Q: The target is a TfoX N-terminal domain-containing protein from an Ardenticatenales bacterium, and the binder is a nanobody.

Target: MTTSEEQYEEVVDELVFTEQVTPGKAFGMPCLYANGYLFAGLEAGELVMKLPEPERTRALKLPGASLFDPSGRDMPMREWVQVPVQHAALWNELAHAALAYIRSFPPKPPRTKRGKAEG

Starting design: EVQLVESGGGLVQPGGSLRLSCAASGVTVSGLAGGWFRQAPGKGREFVATHGSEISYGRTNYADSVKGRFTISRDNAGNSVYLQMNSLRAEDTAVYYCLFEPDPFDTPAPNYEYWGQGTQVTVSS

Predicted starting complex, target first:
């Protein structure tokens, strides 16, 4: 188990213990959900989070932090920040900011099935 | 009217191949994750594969039972998702359903799922 995995598990444990946060996966990436929405995960040893302003700008000033670009083709995802494990002391604080952000949206509505015959 | 039209199912011998197609109309699927699920008689629905939208840059995931044999792909211009199934086995016999749903990275999003009627795949010697 790597240092980043250990540090991520500490964030997971803290949030699951203190909040209504559900661990899961998205396309195989370990991640965290609240109110039915993905708000944080672990990709390539770095914490990935959906952050609001001003927290996003502040996080991007950390050395090695960047917008999340999983393709590597200079097509970063809007509002998603990737923070290296060298800043793991800040991961818990940042994850709480992401959680607060995702909770500012209305909860994901109940799933509604749509099909050909019912169109 | 939203329609998902599935095709490409049929009867095939073990070791054979099939290509499933799912074409959507009445909804643009480029912002949705596309996927395939299957259900054998008397069993629950089983995840097969998913292909993310442009929001997630087309990230894929597969059930362990199909990795290396099945490949999911999509054509947003044709509003379609595909499943190439190679090295088919008897245990792959099932009705295969395509599904489009909100991309995990899309926030906020309507929580509509769109699904087809299914296409039968039978692998029999």
């Amino acid at each position: 188990m790597t240092t980043s995995e250990e540090q991520y598990e500490e964030v997971v444990d803290e949030l699951v213990f203190t909040e209504q946060v559900t661990p899961g996966k998205a396309f195989g990436m370990p991640c965290l959900y609240a109110n039915g929405y993905l708000f944080a995960g672990l990709e390539a040893g770095e914490l990935v989070m959906k952050l609001p302003e001003p927290e996003r700008t502040r996080a991007l000033k950390l050395p090695g932090a960047s917008l999340f670009d999983p393709s590597g083709r200079d097509m970063p995802m809007r509002e998603w920040v990737q923070v290296p494990v060298q800043h793991a002391a800040l991961w818990n604080e940042l994850a709480h900011a992401a959680l607060a952000y995702i909770r500012s949206f209305p909860p994901k509505p109940p799933r509604t099935k749509r099909g050909k015959a019912e169109g | 009217e939203v329609q998902l039209v599935e095709s490409g199912g049929g009867l095939v011998q073990p070791g054979g191949s099939l290509r499933l197609s799912c074409a959507a109309s009445g909804v643009t699927v480029s912002g949705l994750a596309g996927g395939w699920f299957r259900q054998a008689p008397g069993k629950g629905r089983e995840f097969v594969a998913t292909h993310g939208s442009e929001i997630s840059y087309g990230r894929t995931n597969y059930a362990d039972s199909v990795k290396g044999r099945f490949t999911i792909s999509r054509d947003n211009a044709g509003n379609s998702v595909y499943l190439q199934m190679n090295s088919l086995r008897a245990e792959d016999t099932a009705v295969y359903y395509c599904l489009f749903e909100p991309d995990p990275f899309d926030t906020p999003a309507p929580n509509y799922e769109y699904w087809g009627q299914g296409t039968q795949v039978t692998v029999s010697s």

How does this design sit?

A: Its CDR2 lies against the target's Phe27, Pro70 and Met75, with binder Arg59 forming a salt bridge to target Glu43. In CDR3, binder Phe105 nestles among the target's Phe27, Met29, Leu38, Phe68, Met77 and Trp80. Binder residues 111 to 115 run alongside the target's basic tail, joined by backbone hydrogen bonds. Numbering is sequential along each chain, not an antibody scheme. All structures and binding effects here come from computation, not measurement.

Q: The first trial changes the binder's CDR2 with G52Y. What happens?

A: It is predicted to weaken binding greatly. Gly52 only grazes target Phe27, and with tyrosine the nanobody cannot be placed reliably. There may be no room for a ring. The starting design remains the baseline, the design to beat.

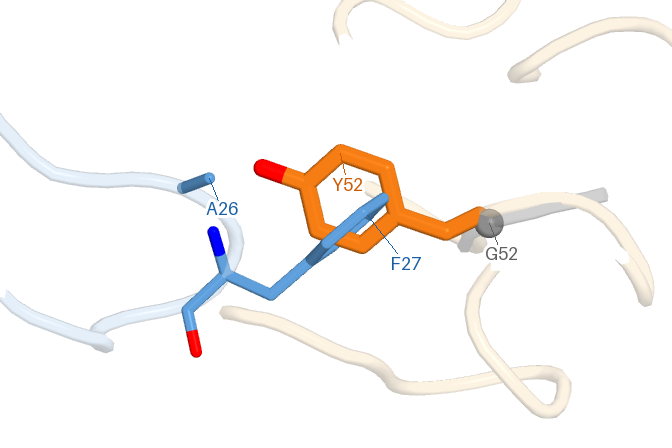
G52Y, overlaid on the earlier pose, near target Ala26 and Phe27, with the old side chain gray, the new one orange and target residues blue. Each close-up shows one of several predicted models, with close polar atoms joined by dashes; the text goes by what most predictions agree on, which may be fewer bonds.

Q: What about E101P, in CDR3?

A: It underperforms badly in silico and is dropped. Binder Glu101 forms a salt bridge with target Arg111, while the variant has no dependable placement. Proline removes the charge and restricts the backbone, and either could matter.

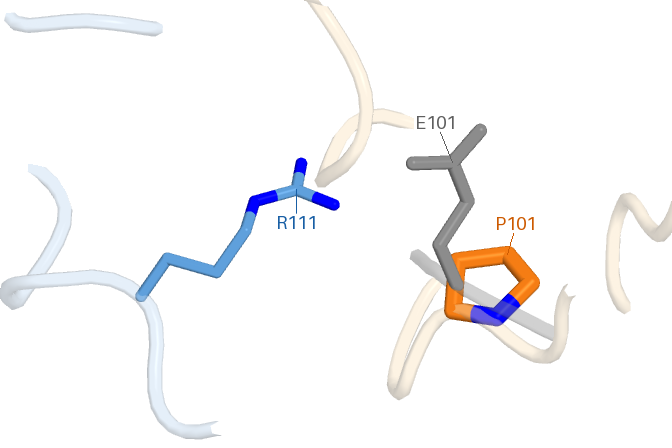
E101P, overlaid on the earlier pose, with target Arg111.

Q: And P108A, further along that loop?

A: This change is predicted to strengthen binding and enters the baseline. Binder Pro108 touches the target's Phe105, whereas alanine has no lasting contact, and binder Thr107 loses target Lys50 and Ile102. However, binder Asn111 gains a hydrogen bond to target Arg111, and binder Arg45 no longer sits near the like-charged target Lys113. A more flexible loop may settle better against the tail.

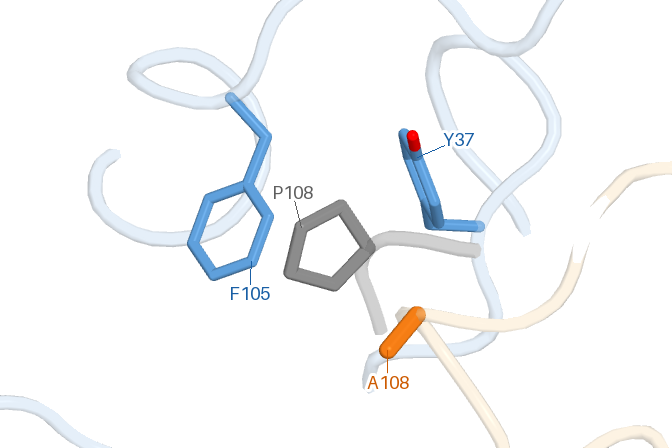
P108A with target Tyr37 and Phe105.

Q: How do F105Y and T107L do together?

A: They underperform by a wide margin in silico, so neither stays. In the baseline, binder Phe105 occupies the hydrophobic pocket and Thr107 rests on target Tyr37; the variant's position is uncertain. Burying a hydroxyl in that pocket could be costly, but leucine may share the blame.

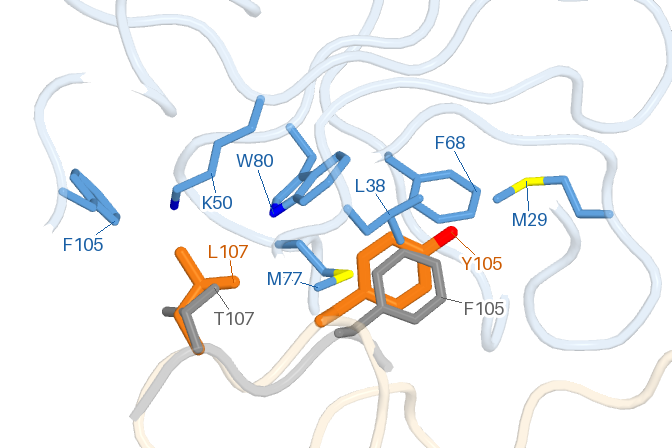
F105Y and T107L with target Met29, Leu38, Lys50, Phe68, Met77, Trp80 and Phe105.

Q: What comes of Y57K with T107I?

A: The pair outperforms in silico and is carried forward. Binder Lys57 gives up tyrosine's contact with target Ser71 and its hydrogen bond to the Met75 backbone, but lies along Pro70, Met75 and Met77, presumably using its hydrocarbon stem. Binder Ile107 adds a backbone hydrogen bond to target Tyr37 and reaches Lys50 and Phe105. Binder Arg59 also gains hydrogen bonds to the backbone of target Phe27 and Pro70. Neither change can be credited alone.

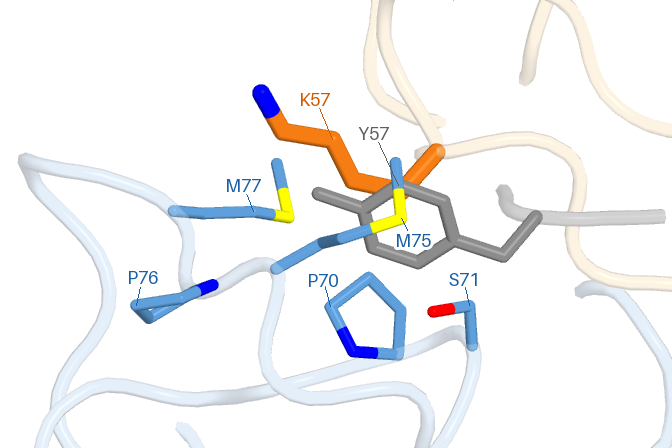
Y57K with target Pro70, Ser71, Met75, Pro76 and Met77.

Q: Suppose K57Y comes with A33V, in CDR1?

A: Binding is predicted to weaken, and the baseline holds. Binder Val33 touches target Phe27 as alanine does, while Tyr57 trades target Met77 for Ser71. Binder Trp115 gains target Ala117, but Thr50 loses Phe27 and Arg59 loses its hydrogen bonds to the target backbone. Lysine may leave Arg59 better placed, though valine could also be the disturbance.

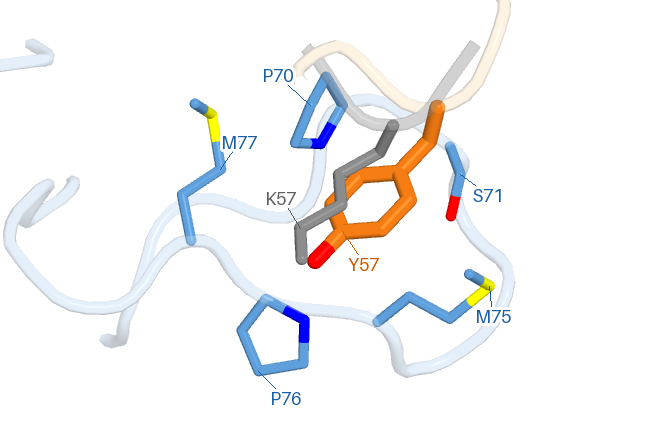
K57Y with target Pro70, Ser71, Met75, Pro76 and Met77.

Q: What does I107P with N111G do?

A: A steep loss of binding is predicted, and both are discarded. Binder Ile107 hydrogen-bonds through its backbone to target Tyr37, while Asn111 lies along target Lys108 to Arg111, bonding to Pro109, Arg111 and Thr112. The variant yields no trustworthy arrangement. Proline lacks a backbone NH and glycine lacks a side chain, so either attachment could suffer.

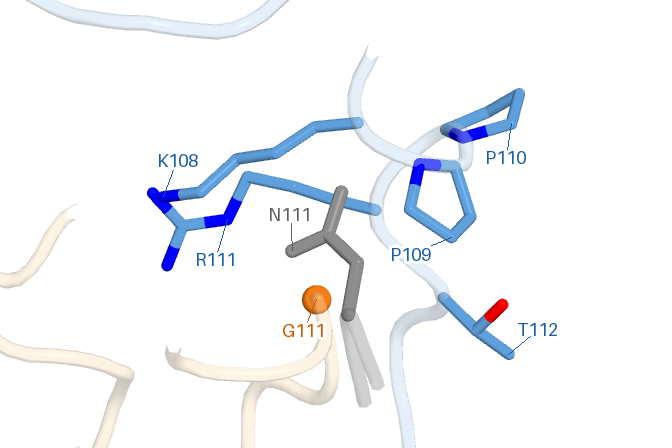
N111G with target Lys108, Pro109, Pro110, Arg111 and Thr112.

Q: Back in CDR2, how about K57W and R59K?

A: In silico they underperform severely, leaving the baseline unchanged. The contacts of binder Lys57 and Arg59 around target Pro70 give way to an unresolved placement. Lysine keeps the charge at 59 but lacks arginine's broad hydrogen-bonding group, and tryptophan may crowd position 57.

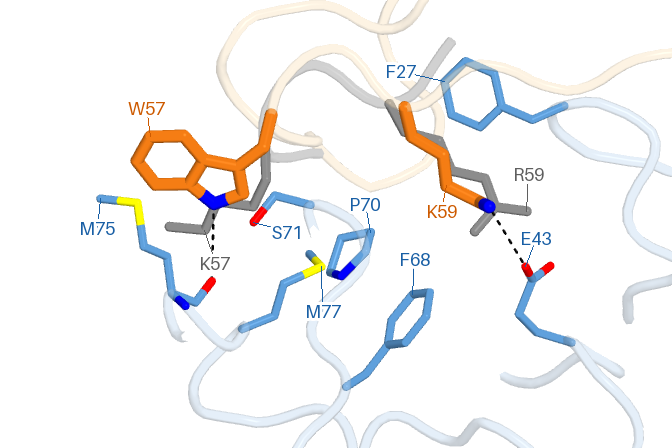
K57W and R59K with target Phe27, Glu43, Phe68, Pro70, Ser71, Met75 and Met77.

Q: What follows from I55G, K57Y and N111D?

A: The combination is predicted to weaken binding sharply and is set aside. Binder Ile55 only brushes target Met77, while Lys57 and Asn111 are well engaged. The variant cannot be positioned with confidence, so the cause is unclear. Aspartate might seem suited to a basic tail, but its side chain cannot donate a hydrogen bond to the target's Pro109 backbone as asparagine can.

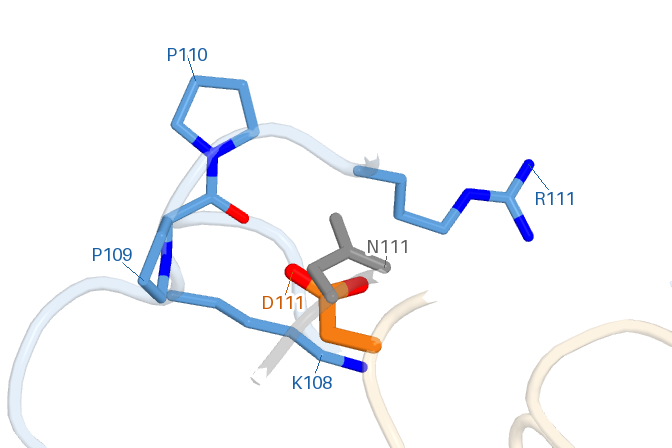
N111D with target Lys108, Pro109, Pro110 and Arg111.

Q: And D106R alone, in CDR3?

A: It underperforms in silico, so Asp106 stays. Either side chain only skims target Tyr37 and Lys108, and binder Arg59 loses its hydrogen bond to target Pro70. The local contacts explain little, though added positive charge near the basic tail may be unfavorable.

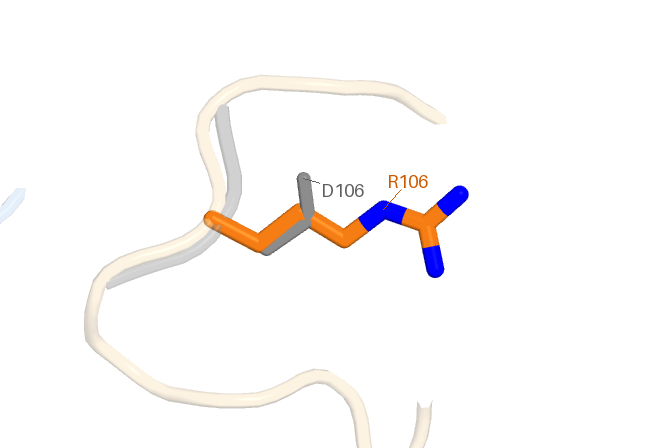
D106R, with no target residue close enough to be drawn.

Q: How does R59Y fare with D103E?

A: Predicted binding falls steeply, and neither is kept. Binder Arg59 and Asp103 both touch target Phe27 in the baseline; the variant has no reliable fit. Tyrosine cannot form the salt bridge to target Glu43, although the longer glutamate at 103 may also interfere.

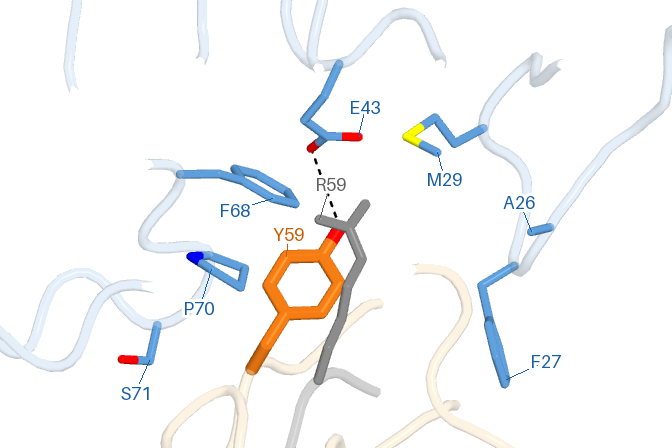
R59Y with target Ala26, Phe27, Met29, Glu43, Phe68, Pro70 and Ser71.

Q: What about T50L, I107T and Y112T?

A: Together they are predicted to strengthen binding and become the baseline. Binder Leu50 keeps threonine's contact with target Phe27, offering a more hydrophobic surface. Thr107 retains target Tyr37 and Phe105 but loses Lys50 and the backbone hydrogen bond. Binder Thr112 hydrogen-bonds to the target's Thr112, which tyrosine merely touches, and stays against Arg114. Binder Trp115 gains a backbone bond to target Lys116 and contact with Ala117, while Ala33 and Asp103 leave Phe27. Closer pairing with the tail may help, but the changes are not separated.

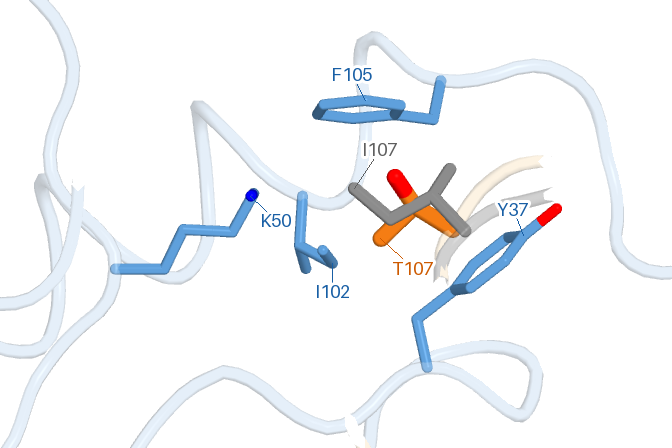
I107T with target Tyr37, Lys50, Ile102 and Phe105.

Q: What is the effect of A108P with T112I?

A: The pair underperforms heavily in silico and is rejected. Binder Pro108 regains target Phe105, and Thr107 regains Lys50 and Ile102. But Ile112 has no steady partner, binder Asn111 loses its hydrogen bond to target Arg111, and Glu113 loses target Lys113. As with the earlier proline, more contact at mid-loop seems to come at the tail's expense.

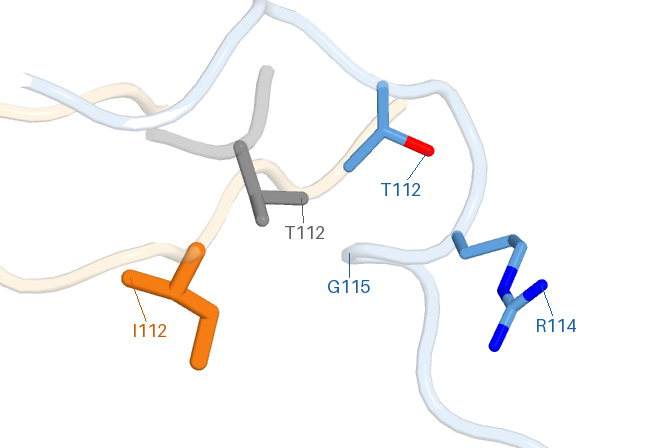
T112I with target Thr112, Arg114 and Gly115.

Q: And R59N by itself?

A: It is predicted to weaken binding substantially, so arginine stays. Binder Asn59 still touches target Phe27 and Pro70, but loses the hydrogen bonds to their backbone and the salt bridge to Glu43. This isolated change suggests that arginine's reach and charge matter beyond simple contact.

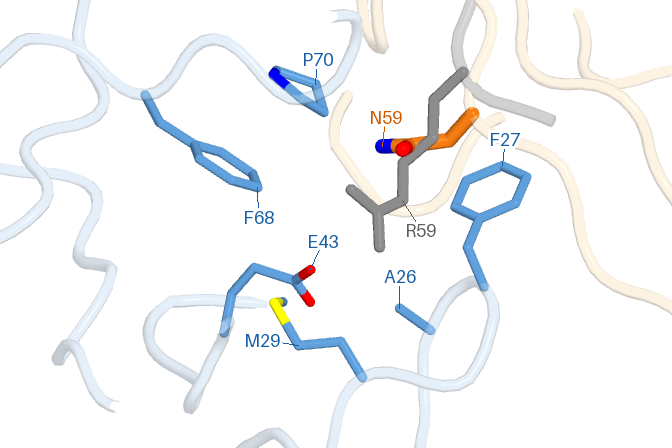
R59N with target Ala26, Phe27, Met29, Glu43, Phe68 and Pro70.

Q: What happens when D106R accompanies T112I?

A: The variant greatly underperforms in silico, and the baseline stands. Binder residue 106 remains at the fringe of target Tyr37. Ile112 touches target Arg114 but, lacking a hydroxyl, loses the hydrogen bond to target Thr112. Binder Glu101 and Asn111 lose their polar links to target Arg111, and Arg59 its bond to Pro70. Both changes may contribute.

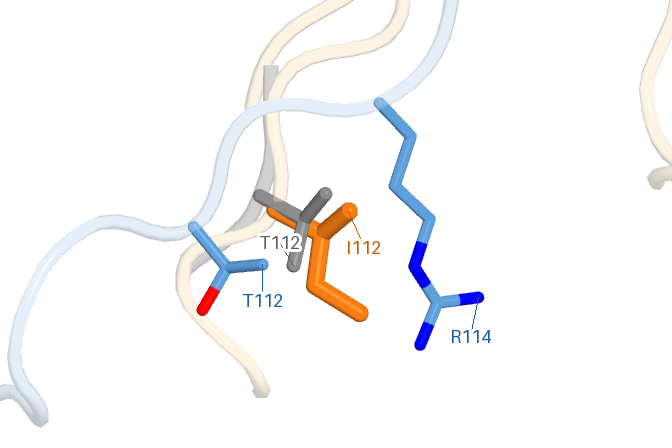
T112I with target Thr112 and Arg114.

Q: Which design comes out best overall?

A: The one carrying T50L, Y57K, P108A and Y112T, with position 107 back at threonine. It far outperforms the start in silico, and its interface is predicted with confidence.

Final design: EVQLVESGGGLVQPGGSLRLSCAASGVTVSGLAGGWFRQAPGKGREFVALHGSEISKGRTNYADSVKGRFTISRDNAGNSVYLQMNSLRAEDTAVYYCLFEPDPFDTAAPNTEYWGQGTQVTVSS

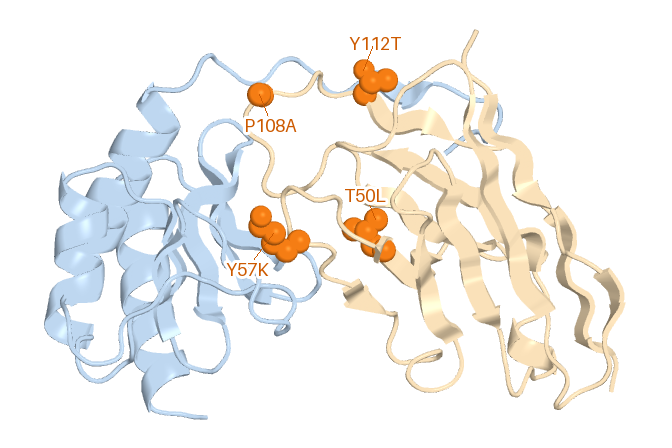
The final complex, with the target pale blue, the binder pale orange and side chains that differ from the start as orange spheres.

Q: What does this target want from a binder?

A: Around the target's Phe27, the predictions favor binder Arg59 reaching Glu43 and the nearby backbone, Phe105 in the hydrophobic pocket, and little bulk at 52. Leu50 and Lys57 suit this region too, though the evidence for them and for Phe105 comes from combined changes.

Along the basic tail, they favor acidic Glu101 and Glu113 on the binder, hydrogen-bonding side chains such as Asn111 and Thr112, and backbone pairing through Trp115. Position 107 accommodates threonine or isoleucine, and 108 does better with alanine than proline.

They disfavor replacing Arg59, tyrosine at 52, proline at 101 and arginine at 106. Variants that replace Asn111 or put isoleucine at 112 also fare poorly, though always alongside other changes.